The starting design is a 66-residue minibinder, modelled against a flavodoxin-like domain-containing protein from Negativicutes.

Target sequence: MNSIVIYSSRTGNTKQVAEAIVGVLPEGTPCVPVNEAPADLSQYDVVFMGFWADQGNADKAAQAVLKRIDNEKVALFATLGVPPMMPHAKETMVAATGLLPNGQEPLGTFMCQGKVDPKVIEMMFKIFPDGHPHGRSAEREERHKQAASHPDANDLANAATFAKDILAKLG

Starting binder sequence: LRAAYLRVRDQMNSDQQRVLDQIIESHRRGLPVNVDAIREFMIWALEDYEKGLEGFSIFMAYLATQ

In silico complex, binder last:
Amino acid sequence: MNSIVIYSSRTGNTKQVAEAIVGVLPEGTPCVPVNEAPADLSQYDVVFMGFWADQGNADKAAQAVLKRIDNEKVALFATLGVPPMMPHAKETMVAATGLLPNGQEPLGTFMCQGKVDPKVIEMMFKIFPDGHPHGRSAEREERHKQAASHPDANDLANAATFAKDILAKLG
Amino acid sequence: LRAAYLRVRDQMNSDQQRVLDQIIESHRRGLPVNVDAIREFMIWALEDYEKGLEGFSIFMAYLATQ
């Protein structure tokens, strides 16, 4: 049984998740960014494909790879700037799944929150004055502080569990 | 003008686009925003001083129609 982990990552969030996944896969399993993904994926029994959420779908570099994964067995993982229980997260994963060329249903999906660019947070607090619905508050600062610490150890442990669950499905 | 704004918006990532959406929402609700900070944001997000100022001008003109 041969696996590959392919990831698209802008800020390192998705790469961290990919590394946690490959860490529980058989030794020697390749873990490569999208720009190093093999053109021929037919040798792999399962493809793990990771992306970051961009405008309600996988990022564009990830989309290019997703469209050519014709393997029957695919596992998808992603990072996004909001908690994964939000409807946006499910919509994003549905959109990414729809790019698979053979209509295959992933063996499983995994999503976790990734770090939001601290510069975006800084600019938001400059643009929106204190007391504004989007402005600085103790609750909002705590929420962004928690987002800035993601992916955390629990997220990475859950990614490893996801990978073990996918392996169990393969037999 | 909407087309010009959408071209500026398309140069940004989803987190940056969300900031623009929140500014528009605030404007529609009559809530104050820091215009100098918007200019700074546009320069940073578009990664170029001249593109940022042009994007800022386009965005502020679009915002005025909202």

The binder sits on the target mainly through its second and third helices and the loop between them. Its Val19, Ile23, Val33, Ile38, Phe41 and Trp44 cover a largely hydrophobic patch formed by the target's Val120, Met123, Met124, Ile127 and Phe128. Around the edge, binder Gln17, Glu25 and Ser26 hydrogen-bond to target Gln55, His134 and His132, respectively. All structures and binding changes here come from computation, not laboratory measurement.

Each design is built on, and compared with, the current lead, which at first is the starting design.

## Design 1: positions 17 and 23

For p.Gln17Arg/p.Ile23Gln versus the current lead, the predicted binding advantage goes to the lead. The variant cannot be placed reliably on the target. In the lead, binder Gln17 hydrogen-bonds to target Gln55, while Ile23 rests against target Ile127 and Phe128. A polar amide may suit that greasy patch poorly, but either swap could be responsible.

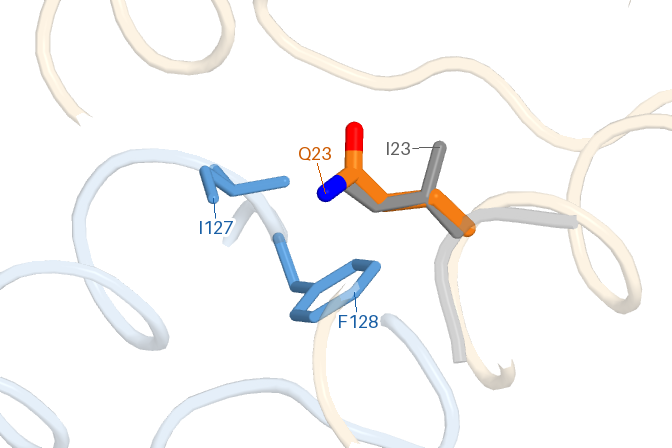
The p.Ile23Gln swap beside target Ile127 and Phe128, with the old side chain gray, the new one orange and target residues blue. Throughout, dashed lines are the polar contacts of just the one model drawn; only those that persist from model to model count as bonds in the text.

## Design 2: positions 37 and 40

The affinity of p.Ala37Glu/p.Glu40Arg is estimated to be close to that of the current lead, which stays. Binder Glu37 lies against target Lys126 and Ile127, as alanine did. Arg40 loses the glutamate's salt bridge to target Lys126 and only grazes Met123. Elsewhere, binder Asp15 and Trp44 gain contacts while Val19 and Asn34 lose some, so the changes may cancel.

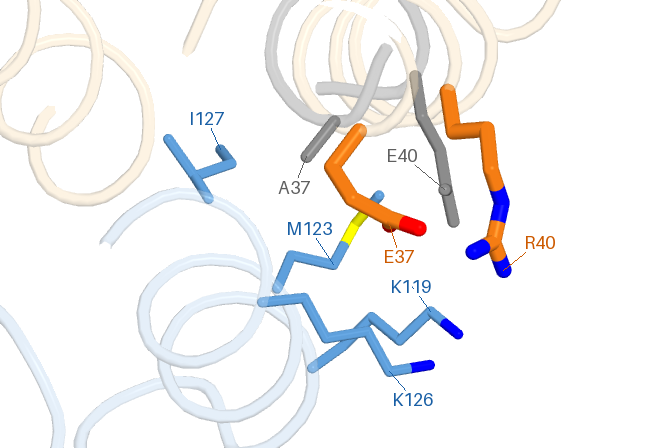
The p.Ala37Glu/p.Glu40Arg swaps with target Lys119, Met123, Lys126 and Ile127.

## Design 3: positions 31 and 37

The prediction for p.Leu31Gln/p.Ala37Ile is impaired binding, with no dependable bound arrangement. In the lead, the binder's loop residue Leu31 touches target His132 and Pro133, and Ala37 sits against target Lys126 and Ile127. Glutamine gives up hydrophobic character and branched isoleucine may crowd its neighbours, but their effects cannot be separated.

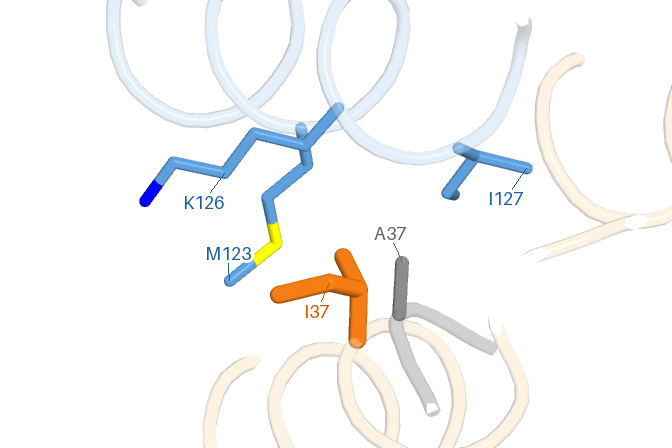
The p.Ala37Ile swap near target Met123, Lys126 and Ile127.

## Design 4: position 37

As a variant of the current lead, p.Ala37Asp is expected to be a weaker binder. Its placement is uncertain. Aspartate favors helices much less than alanine does, and would hold a charge close to target Ile127. Glutamate, accepted in design 2 alongside another swap, is a better helix former and may reach far enough to keep its charge in water.

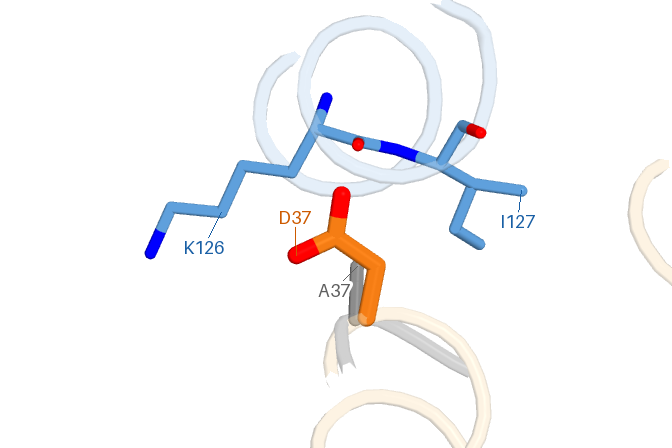
The p.Ala37Asp variant laid onto the earlier design's pose, with target Lys126 and Ile127.

## Design 5: position 12

Carrying p.Met12Tyr, the binder forms a predicted interaction weaker than that of the current lead. Binder Met12 lies in a loop with no lasting hold on the target, and the variant has no trustworthy pose, so contacts do not explain the result. Perhaps the ring disturbs the binder's own packing.

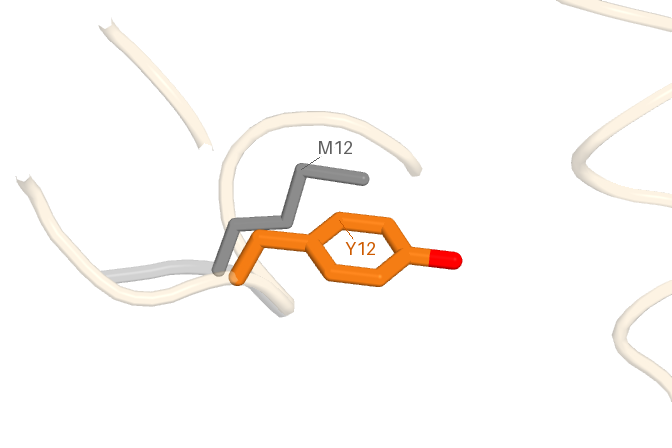
The p.Met12Tyr variant laid onto the earlier design's pose, with no target residue close enough to draw.

## Design 6: positions 40 and 41

The p.Glu40Ile/p.Phe41Met pair weakens computed affinity and leaves the docking unresolved. In the lead, binder Glu40 leans on target Met123 and pairs with Lys126, while Phe41 covers target Met123 and Ile127. The swaps remove both a charge and a rigid aromatic surface, and this comparison cannot apportion the loss.

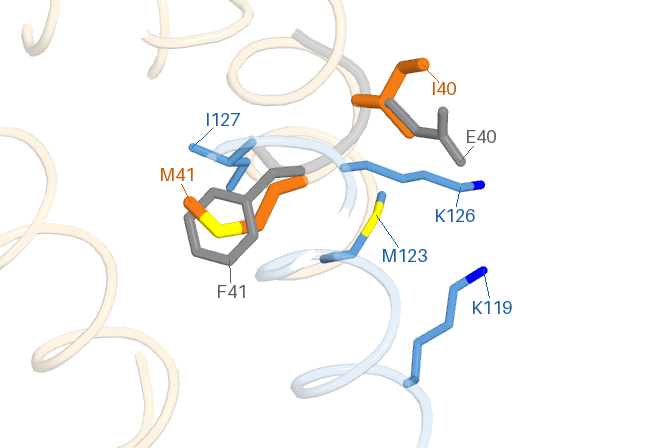
The p.Glu40Ile/p.Phe41Met swaps with target Lys119, Met123, Lys126 and Ile127.

## Design 7: position 40

With p.Glu40Ile alone against the current lead, predicted binding favors the lead. Again no reliable complex emerges, so this swap could account for the previous result by itself. Losing the salt bridge to target Lys126 is probably not the whole explanation, since Arg40 also lacks it in design 2. The position may prefer a long, flexible, polar side chain to a branched hydrophobic one.

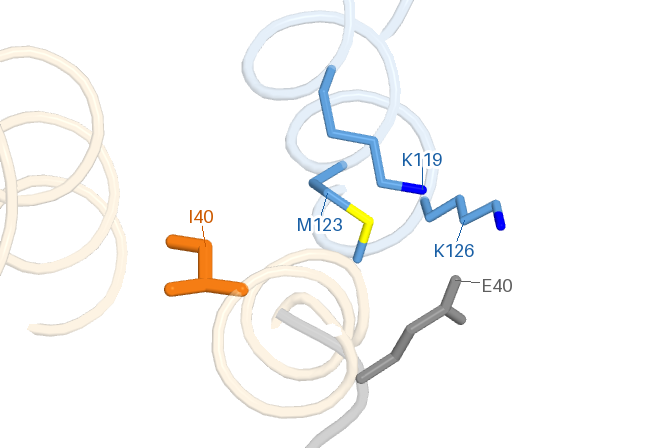
The p.Glu40Ile variant laid onto the earlier design's pose, with target Lys119, Met123 and Lys126.

## Design 8: positions 26 and 37

The estimated affinity of p.Ser26Ala/p.Ala37Glu is lower than that of the current lead, and its position on the target is unclear. Alanine cannot make binder Ser26's hydrogen bond to target His132, and offers little surface in return. That may matter, but Glu37 is not cleared of blame: its earlier tie came with Arg40, whereas here it neighbours the like-charged binder Glu40.

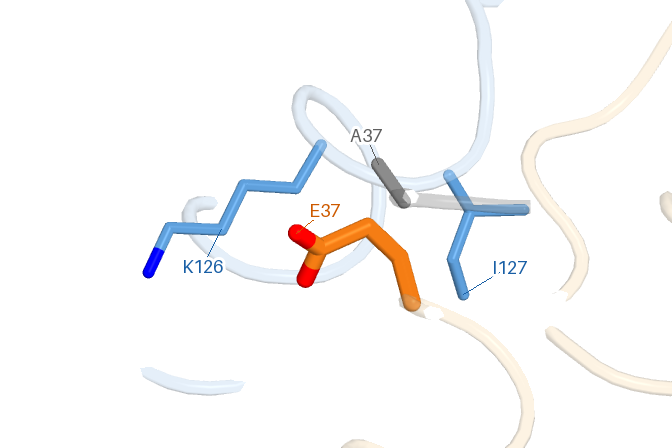
The p.Ala37Glu swap beside target Lys126 and Ile127.

## Design 9: position 13

For p.Asn13Tyr, the calculation indicates improved binding, and this becomes the current lead. Both side chains at this binder loop position touch target Arg10, but an aromatic ring offers arginine a broader surface. Nearby, binder Ser14 gains a hydrogen bond to target Asp54, and Asp15 forms a salt bridge with Arg10, though it also nears the like-charged target Asp117. Tyrosine may help by settling this whole stretch.

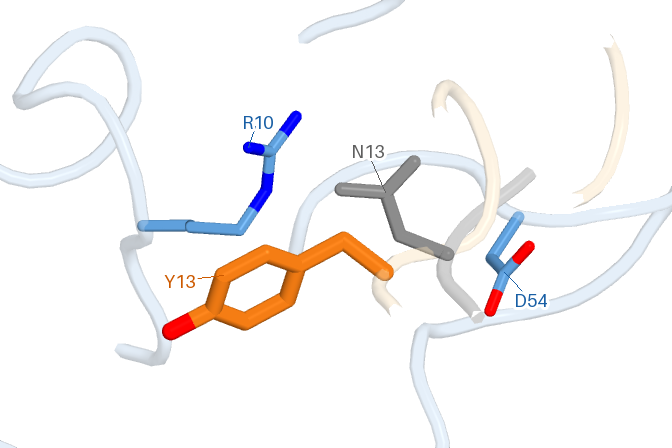
The p.Asn13Tyr swap with target Arg10 and Asp54.

## Design 10: positions 14 and 22

The p.Ser14Asp/p.Gln22Met variant is predicted to be a stronger binder than the current lead, and replaces it. Where binder Ser14 hydrogen-bonded to target Asp54, Asp14 does so through its backbone and also bonds to the backbone of target Gln55, despite the like charge on Asp54. Binder Met22 keeps glutamine's contacts with target Phe128 and His134 and adds Met124, extending the hydrophobic patch. Either swap, or both, may supply the gain.

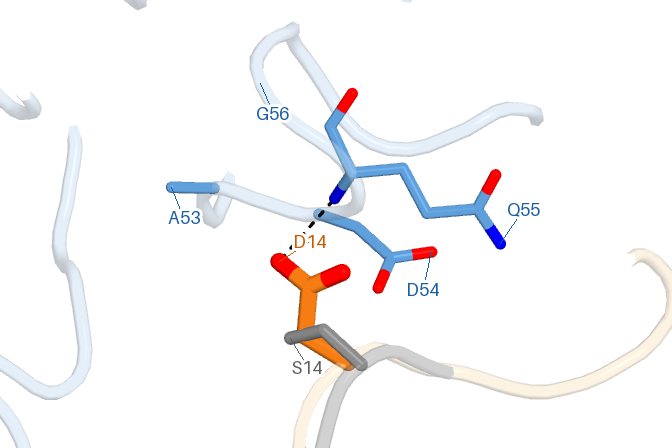
The p.Ser14Asp swap, with the old binder laid onto the new pose, beside target Ala53, Asp54, Gln55 and Gly56.

## Design 11: positions 35 and 54

With p.Val35Thr/p.Glu54Lys, the binder's modelled interaction matches that of the current lead, which is retained. These positions, in the binder's third and fourth helices, make no consistent contact with the target before or after. That plausibly explains why even a charge reversal passes unnoticed.

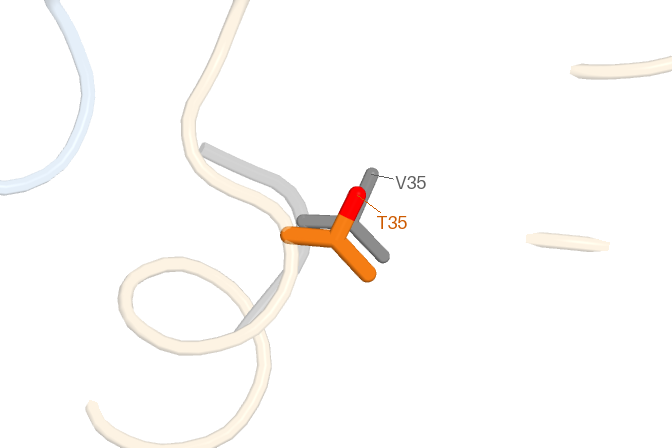
The p.Val35Thr swap, with no target residue close enough to draw.

## Design 12: position 23

The p.Ile23Val swap leaves predicted affinity about as it is, and the lead keeps isoleucine. Shorter by one carbon, binder Val23 still meets target Phe128 but no longer reaches Ile127. Together with design 1, this suggests that hydrophobic character may matter more here than exact size.

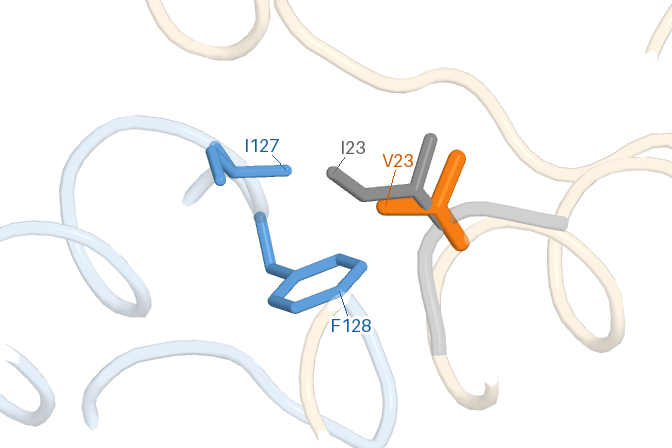
The p.Ile23Val swap beside target Ile127 and Phe128.

## Design 13: positions 18 and 26

Between p.Arg18Glu/p.Ser26Phe and the current lead, the computed advantage goes to the variant, which takes over. Binder Arg18 had no stable partner, whereas Glu18 forms a salt bridge with target Arg143 and a hydrogen bond with His144. Binder Phe26 trades serine's bond to target His132 for nonpolar contact with Phe128 and Pro133, so that bond is dispensable in this setting.

Binder Glu25 also gains a salt bridge to target Arg140, while Met22, Leu31 and Asn34 each give up some contact. Both swaps look chemically well matched, and neither can take sole credit.

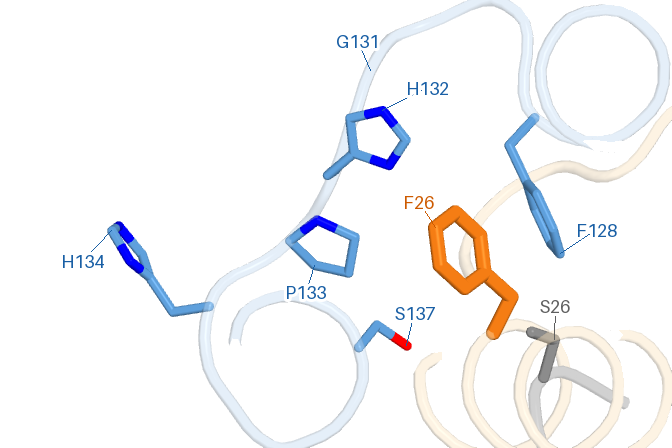
The p.Ser26Phe swap with target Phe128, Gly131, His132, Pro133, His134 and Ser137.

## Design 14: positions 1 and 29

The affinity of p.Leu1Pro/p.Arg29Ser is estimated to be far higher than that of the current lead, and both swaps are carried forward. Neither new residue holds the target, and binder Arg29's hydrogen bond to the backbone of target His134 disappears. The gains lie elsewhere: binder Asp21 pairs with target Arg140, Phe26 reaches Gly131, and Trp44 reaches Asp117. Removing a long cation near the target's arginines may let the helix seat better, but the effect appears indirect and Pro1 may contribute.

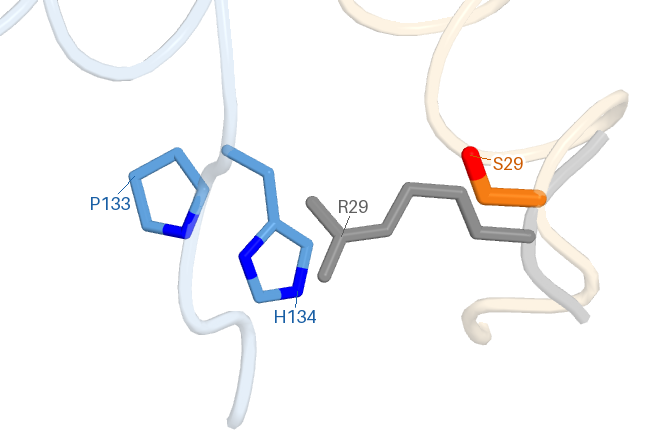
The p.Arg29Ser swap near target Pro133 and His134.

## Design 15: positions 25 and 31

The computed result for p.Glu25Leu/p.Leu31Gln is impaired binding. In the lead, binder Glu25 now hydrogen-bonds to target Ser137, including its backbone, and forms a salt bridge with Arg140. Leucine can do neither and merely brushes target Arg136, Ser137 and Arg140. Binder Glu18 and Met22 also lose contacts, though Asn34 regains one. Position 31 stays off the target with either residue, making position 25 the likelier cause.

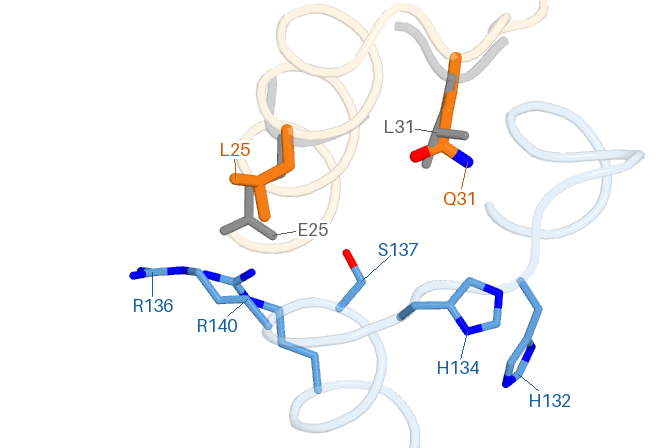
The p.Glu25Leu/p.Leu31Gln swaps with target His132, His134, Arg136, Ser137 and Arg140.

## Design 16: position 25

Relative to the current lead, p.Glu25Gln is predicted to be a far weaker binder. Glutamine keeps glutamate's shape without its charge, yet only skims target Arg136 and Arg140. Binder Glu18 and Asp21 also lose hold of Arg140, and Met22 leaves target Ser137; a new contact between binder Val33 and target Ile127 does not compensate. Both replacements at position 25 are uncharged, which suggests that the carboxylate anchors this whole polar network.

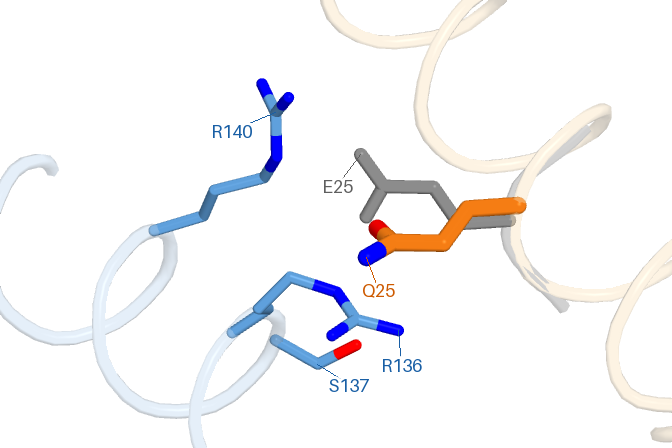
The p.Glu25Gln swap with target Arg136, Ser137 and Arg140.

## What the predictions favor

The best overall is design 14, carrying p.Leu1Pro/p.Asn13Tyr/p.Ser14Asp/p.Arg18Glu/p.Gln22Met/p.Ser26Phe/p.Arg29Ser. Its interface is modelled with confidence, and its predicted binding is far better than that of the start.

Final binder sequence: PRAAYLRVRDQMYDDQQEVLDMIIEFHRSGLPVNVDAIREFMIWALEDYEKGLEGFSIFMAYLATQ

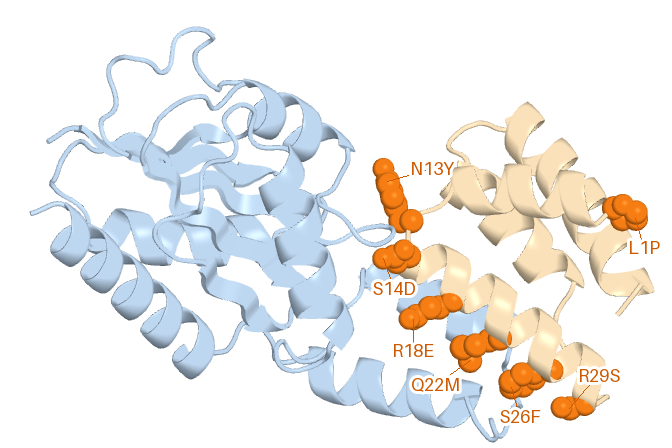
The whole final complex, with the target pale blue, the binder pale orange and side chains that differ from the start as orange spheres.

The predictions favor a hydrophobic centre with well-placed polar edges. Binder Val19, Met22, Ile23, Phe26, Val33, Ile38, Phe41 and Trp44 cover the target surface from Val120 to Pro133. Nonpolar side chains suit these positions, and valine can serve at 23, though several are never varied.

At one edge, target Arg140 and Arg143 call for acids: binder Glu18, Asp21 and, most clearly, Glu25. At the other, an aromatic Tyr13 lies against target Arg10, Trp52 and Asp54, while binder Asp14 bonds to the Asp54–Gln55 loop and Asp15 pairs with Arg10.

The predictions argue against neutralizing binder Glu25, and against aspartate at 37, isoleucine at 40 or tyrosine at 12. More tentatively, since the evidence comes from paired swaps, they favor keeping position 23 nonpolar and placing a small serine rather than arginine at 29.